# Side-chain replacements in a minibinder against a Deefgea I42 family protein

The target is a protease inhibitor I42 family protein from Deefgea, and the sequence used may represent just one domain of it.

Target sequence: MNKIILASLTALLAVPFCAHAEQILNDANHQQTITVKPKEIFIVKLPANPSTGYMWQFKPPEDGTVKLVGNWKHTPSKKNTPGAGGETTWRLVAGQSGETSLQFFYRRPWEDASVEPAEVREYKIVINSTSSAASTPASAVKPWF

The site is a patch of strands and loops with a short helical turn. The starting design is a 66-residue minibinder with two helices.

Starting sequence: SLELIMNEMKMASYHFKEWAKAEKLKLIKEGKIKSKEEEKEFEKRMRKEERKMQKKYLRRLLREQQ

The two are predicted to dock like this:
């Protein structure tokens, strides 16, 4: 997006809610490296069938490189159909910089922790702040005395 | 963090309830639940099991507050 279009942004404040193409990570992104911008919001969507008792468990990295925004959501694939599968969705926000791995484990939460997860999804997140050359200061800053 | 454990507990309760509904239907189909009284007894047992699971999460919350 060219910054020249900024001149027509006077209506921008009324429209921003629908302009974002958030990155969505799913099964196809398993074991991929995903580049995000600082403070970028991105989505993980994983298939789940609650009627089996399996759920995705996710612990955000302790260093805060990526944080969970709000609460999880589960959307059934077909409304009012008991036992239908669906998707579980997490909304995540990148920090300012860094790299981390996100791991999602598909387990029944009432089973002992020693039981191996039925499935694992892993995403390596790289926070990339692409900046062009820094703004050159004008002339030297003189002491004000 | 405490909020993350509470969110996980809510998610676990949702999945347990969905599993329990599916399990009840399976037992009815297999002829192991044959009456409304047996359905209600199954549901009562499932509520008790859900509370046991929730207690595990509550213990985690208490440990995190220390």
């Amino acid at each position: 997006m060219n910054k020249i279009i900024l001149a027509s942004l006077t209506a921008l404040l009324a429209v921003p809610f629908c302009a974002h193409a958030e990155q969505i990570l799913n099964d196809a992104n398993h074991q991929q490296t995903i580049t995000v911008k600082p403070k970028e919001i991105f989505i993980v969507k994983l298939p789940a069938n609650p009627s089996t008792g399996y759920m995705w468990q996710f612990k955000p990295p302790e260093d805060g490189t990526v944080k969970l925004v709000g609460n999880w959501k589960h959307t059934p694939s077909k409304k009012n159909t008991p036992g239908a599968g669906g998707e579980t969705t997490w909304r995540l926000v990148a920090g300012q910089s860094g790299e981390t791995s996100l791991q999602f484990f598909y387990r029944r939460p009432w089973e002992d922790a020693s039981v191996e997860p039925a499935e694992v999804r892993e995403y390596k997140i790289v926070i990339n702040s692409t900046s062009s050359a820094a703004s050159t200061p004008a002339s030297a800053v003189k002491p004000w005395f | 963090s405490l909020e993350l454990i509470m969110n996980e507990m809510k998610m676990a309760s949702y999945h347990f309830k969905e599993w329990a509904k599916a399990e009840k239907l399976k037992l009815i189909k297999e002829g192991k639940i044959k009456s409304k009284e047996e359905e209600k007894e199954f549901e009562k047992r499932m509520r008790k099991e859900e509370r046991k699971m929730q207690k595990k999460y509550l213990r985690r919350l208490l440990r995190e507050q220390q």

Binder helix 1 runs from the target's P60 and N71, across M55 and W72, to the turn at P50–T52. Helix 2 rests its M53 against the target's P109 and W110. All structures and outcomes here come from computational prediction of the interface, not from measurement. Each variant is compared with the parent sequence, the best design up to that point.

## W19→S

Replacing W19 in helix 1 with serine gives a variant that ranks worse. The tryptophan lies across the target's S51, T52, G53 and W110, whereas serine reaches only S51. A broad ring is probably needed to span the turn and the W110 loop. A new hydrogen bond from binder E8 to target Q57 does not make up the difference, and W19 stays.

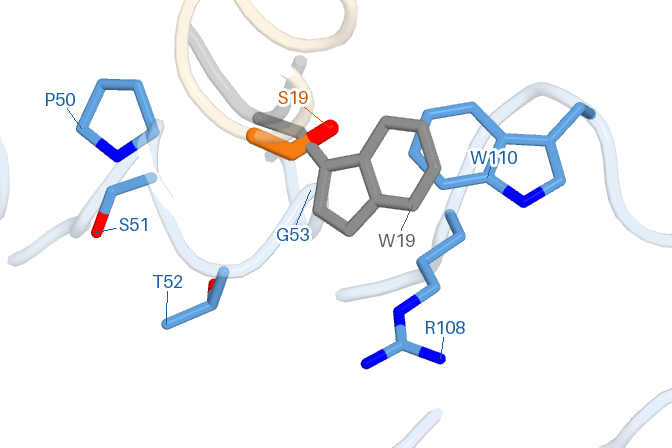
W19→S near target S51, T52, G53 and W110, with the old side chain in gray, the new one in orange and target residues in blue. Here and below, any dashes link polar atoms that lie close in one sampled model; the description keeps to bonds found in a majority of the models.

## M11→Q

With M11→Q, also in helix 1, the design ranks better. Glutamine preserves the methionine's packing against target M55 and W72 and adds a hydrogen bond to the backbone of target W56. The two side chains are similar in length, so the gain likely comes from an amide tip satisfying a backbone group on the strand. Q11 enters the parent sequence.

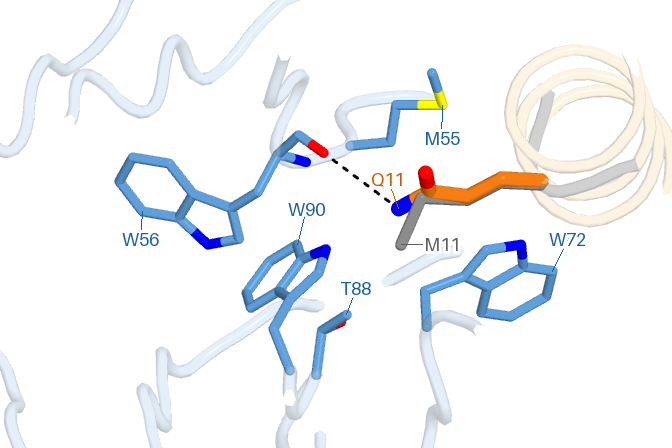
M11→Q among target M55, W56, W72, T88 and W90.

## E8→Q and E23→Q

Together, the helix 1 replacements E8→Q and E23→Q rank higher. Binder E8 only grazes target M55 and Q57, while Q8 hydrogen-bonds to the backbone of target F58. Position 23 has no lasting contact in either form. In helix 2, binder K56 gains a hydrogen bond to the target's W110 backbone, and binder Y57 settles against target M55 and P109.

An amide can donate hydrogen bonds that a carboxylate cannot, which makes Q8 a plausible contributor, but the two replacements are never separated. Both are carried forward.

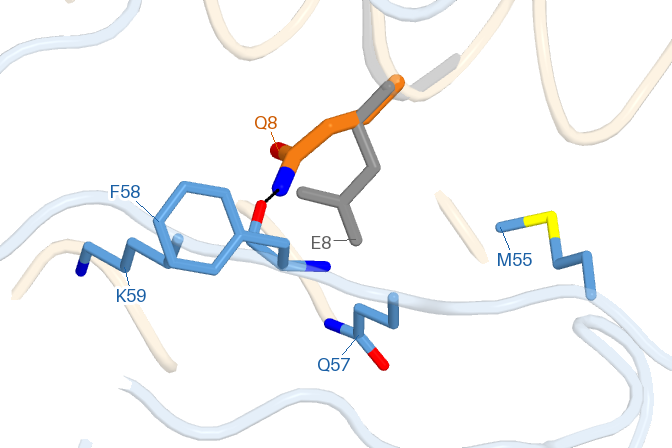
E8→Q beside target M55, Q57, F58 and K59.

## Q11→F

Phenylalanine in place of Q11 ranks lower. The ring still lies against target M55 and W72 and also reaches T88, but it cannot hydrogen-bond to the W56 backbone. The extra packing seems a poor exchange for that polar contact, and the parent sequence keeps Q11.

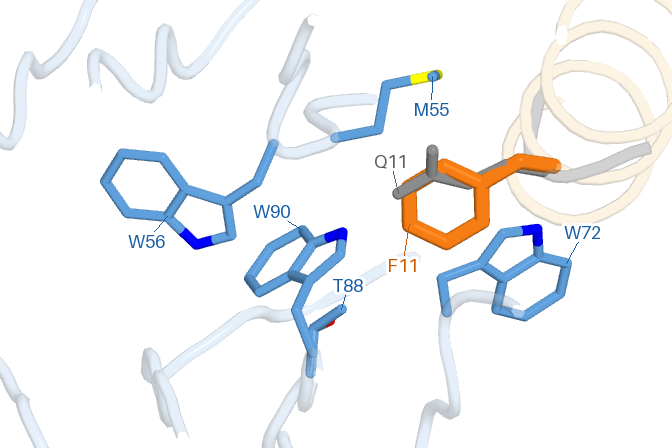
Q11→F with target M55, W56, W72, T88 and W90.

## Q11→Y and M53→L

The variant combining Q11→Y in helix 1 with M53→L in helix 2 ranks far worse. The model cannot place it reliably, so there are no new contacts to interpret. Tyrosine replaces the amide that bonds to the target's W56 backbone, and leucine puts a shorter, branched side chain where methionine meets target P109 and W110. Either or both could be responsible, and neither is retained.

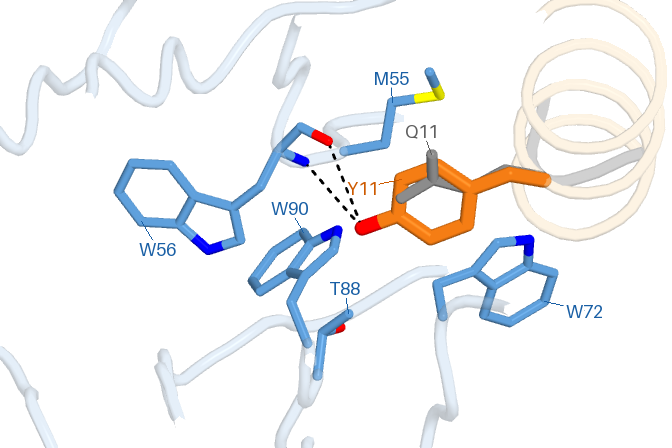
Q11→Y and the surrounding target residues M55, W56, W72, T88 and W90.

## K56→W

On its own, K56→W in helix 2 ranks far lower. The binder's lysine lies along target W110 and hydrogen-bonds to its backbone, an arrangement suited to a slender chain with a charged tip. The tryptophan variant has no dependable predicted placement, so any explanation is tentative, but a rigid indole may be unable to fit against this loop. K56 remains.

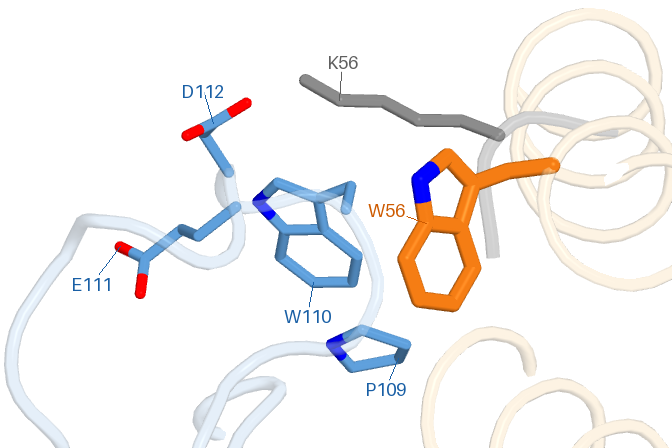
K56→W, with the variant laid onto the earlier design's pose, beside target P109, W110, E111 and D112.

## E18→R

Reversing the charge in helix 1 with E18→R leaves the design ranking worse. Both side chains rest against target P50, so the contacts do not explain the drop. The parent sequence keeps its glutamate.

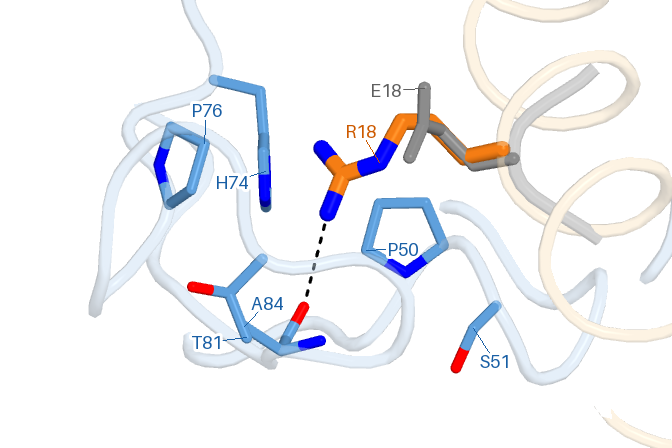
E18→R near target P50, S51, H74 and P76.

## Q11→M

Returning to methionine with Q11→M, now with binder Q8 and Q23 present, ranks lower. Methionine touches target W90 as well as M55 and W72, but the hydrogen bond to the W56 backbone is gone. As with phenylalanine, wider nonpolar contact apparently fails to compensate for losing the amide. Q11 stays.

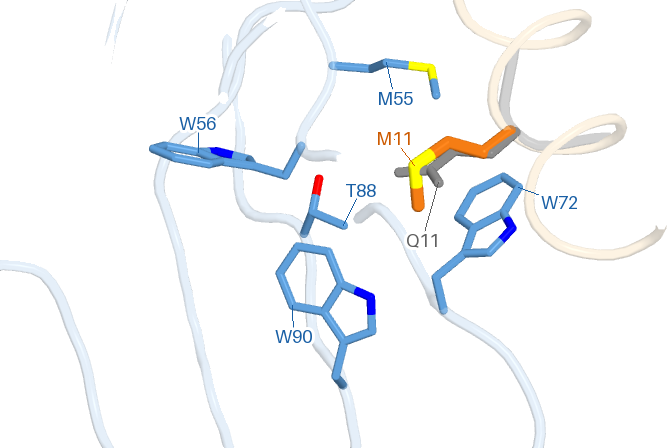
Q11→M among target M55, W56, W72, T88 and W90.

## H15→F

The helix 1 replacement H15→F ranks better. Histidine sits against target P50 and M55, and phenylalanine keeps those contacts while extending to A48 and H74. A slightly larger, nonpolar ring probably fits this largely hydrophobic patch more fully.

Neighbouring binder residues adjust too. E18 gains a hydrogen bond to the target's G83 backbone and K21 meets target P82, while Y14 leaves target P50. F15 joins the parent sequence.

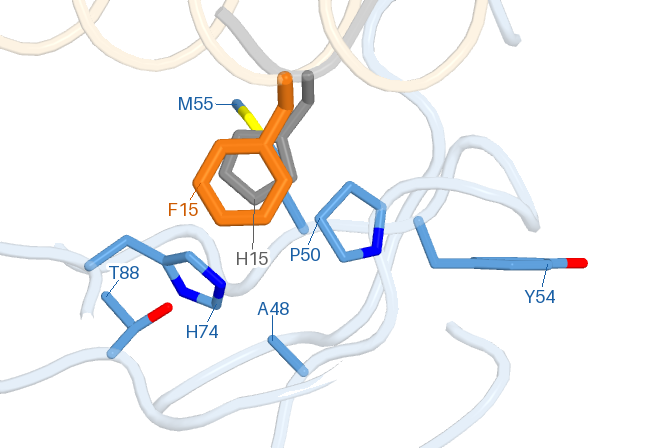
H15→F surrounded by target A48, P50, Y54, M55, H74 and T88.

## K10→Q

With K10→Q in helix 1, the ranking is about the same. The lysine only brushes target W72, and glutamine forms a hydrogen bond to target N71. At the edge of the interface, where water competes for polar groups, such a bond may be worth little. The replacement is not kept.

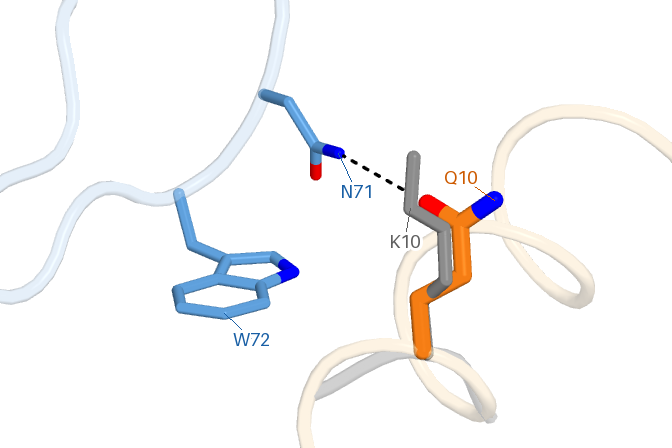
K10→Q next to target N71 and W72.

## N7→Q

Lengthening the helix 1 amide with N7→Q leaves the ranking essentially level. Binder N7 already packs and hydrogen-bonds with target N71 and has a backbone hydrogen bond with W72. Glutamine preserves all this and adds a bond to the target's G70 backbone, while binder R60 loses its bond to the target's E111 backbone. Either amide appears to serve, and N7 stays.

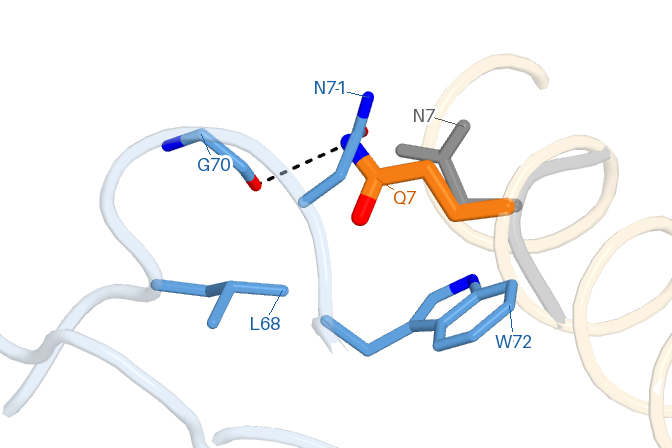
N7→Q with target L68, G70, N71 and W72.

## Y14→E and Q65→R

Pairing Y14→E in helix 1 with Q65→R at the end of helix 2 ranks far worse. Binder Y14 lies against target W72 and H74, but glutamate keeps only W72, and neighbouring binder F15 loses target A48. Binder Q65 has only a glancing contact with target K59 and E62, and arginine has no persistent partner.

Trading an aromatic ring for a charge against these target rings is the likelier cause, though the pair does not isolate it. Both replacements are dropped.

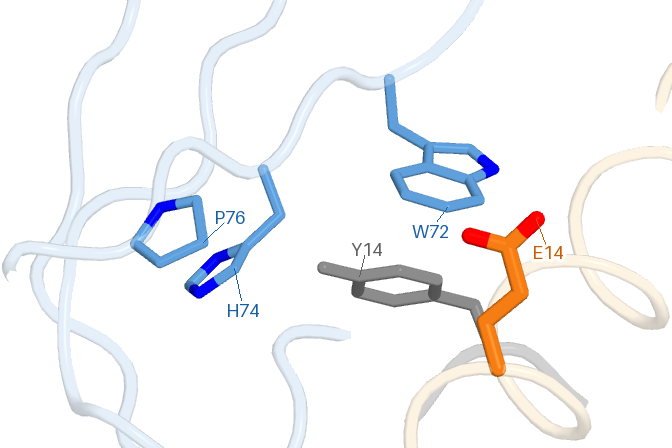
Y14→E beside target W72, H74 and P76.

## R45→M

R45→M in helix 2 makes no appreciable difference to the ranking. Neither side chain holds a contact with the target, as expected for a position away from the interface. The parent sequence retains R45.

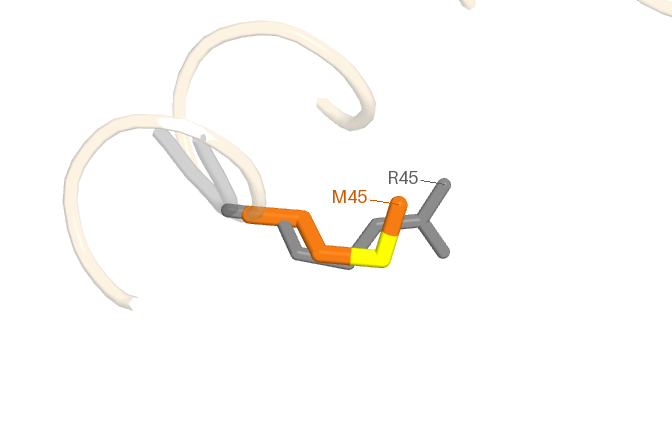
R45→M, with no target residue close enough to be drawn.

## R60→Y

Tyrosine in place of binder R60, in helix 2, ranks about level with the parent sequence. The arginine hydrogen-bonds to target Q57 and the E111 backbone and rests on A113, but it also sits near the positive charge of target R107. Tyrosine keeps only the A113 packing. Losing the bonds may be offset by relieving the repulsion, and R60 stays.

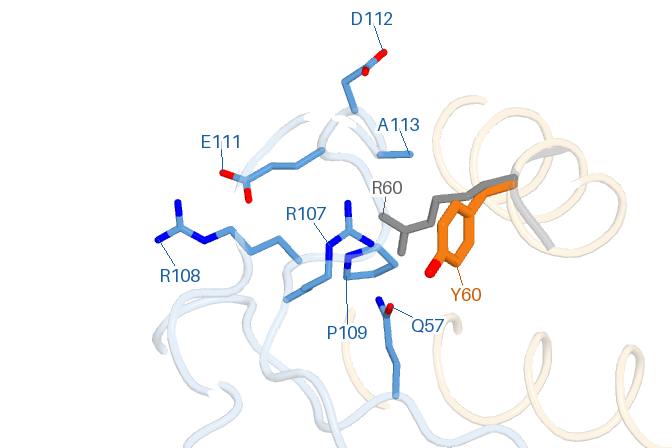
R60→Y near target Q57, R107, E111 and A113.

## Q11→F alongside F15

Made in the parent sequence that carries F15, Q11→F ranks far lower. The ring contacts target M55, W72, T88 and W90, again at the cost of the hydrogen bond to the W56 backbone. Binder F15 picks up target Y54, while binder K56 loses its packing on target W110.

The penalty is larger than with H15 present, perhaps because phenylalanines a helical turn apart shift how the binder sits. Q11 is retained.

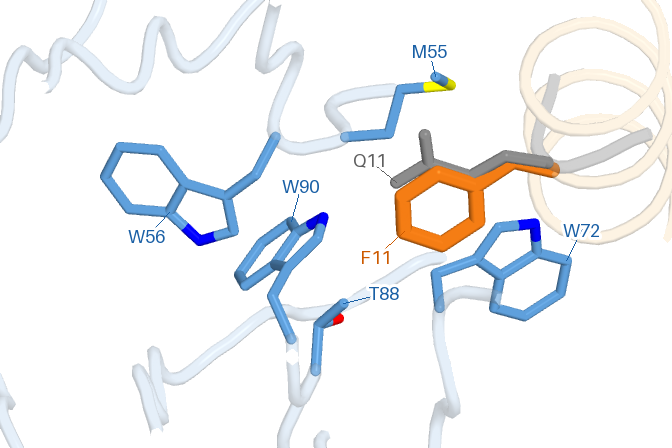
Q11→F with target M55, W56, W72, T88 and W90.

## R60→E

The charge reversal R60→E leaves the ranking much as it was. Glutamate gives up the bonds to target Q57 and E111, keeps the A113 packing and hydrogen-bonds to the A113 backbone. It also exchanges one like-charged neighbour, target R107, for another, D112. Since arginine, tyrosine and glutamate rank alike, the position appears tolerant, and the parent sequence is unchanged.

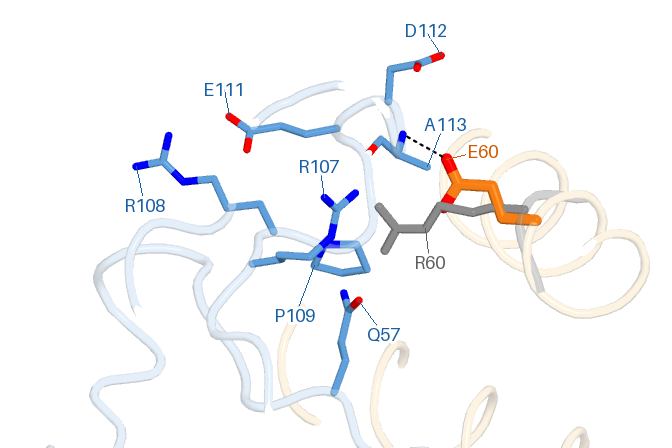
R60→E near target Q57, R107, D112 and A113.

## The resulting design

The best design carries E8→Q, M11→Q, H15→F and E23→Q. It ranks far better than the starting design, and its interface is predicted with confidence.

Final sequence: SLELIMNQMKQASYFFKEWAKAQKLKLIKEGKIKSKEEEKEFEKRMRKEERKMQKKYLRRLLREQQ

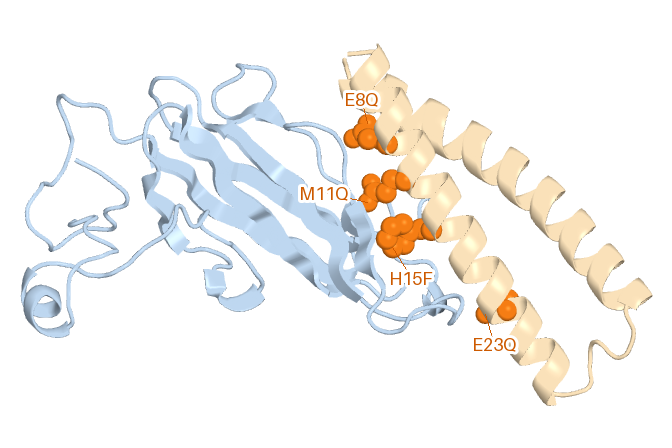
The whole final complex, with the target in pale blue, the binder in pale orange and side chains that differ from the start as orange spheres.

## What this target wants from a binder

The predictions favor a helix that combines aromatic packing with hydrogen bonds to the target's backbone. The clearest case is binder position 11, where glutamine packs between target M55 and W72 and bonds to the W56 backbone. Methionine and phenylalanine rank lower there despite their nonpolar surface. Binder Q8 makes a similar bond to target F58, although its benefit is seen only together with Q23.

Farther along helix 1, the model prefers rings: phenylalanine at 15 against target A48, P50, M55 and H74, and tryptophan at 19 bridging the S51–G53 stretch and W110. Binder Y14 probably belongs with them, on the evidence of a paired replacement. On helix 2, K56 appears to supply the slender hydrogen-bond donor that suits the target's W110 loop, with binder M53 and Y57 packing nearby.

The predictions argue against an aromatic ring at binder position 11, serine at 19, tryptophan at 56 and arginine at 18. Positions 7, 10, 45 and 60 tolerate the replacements tried, and the new hydrogen bonds at 7, 10 and 60 bring no predicted gain, so the favored priority is to preserve the central packing and the polar contacts of Q11 and K56.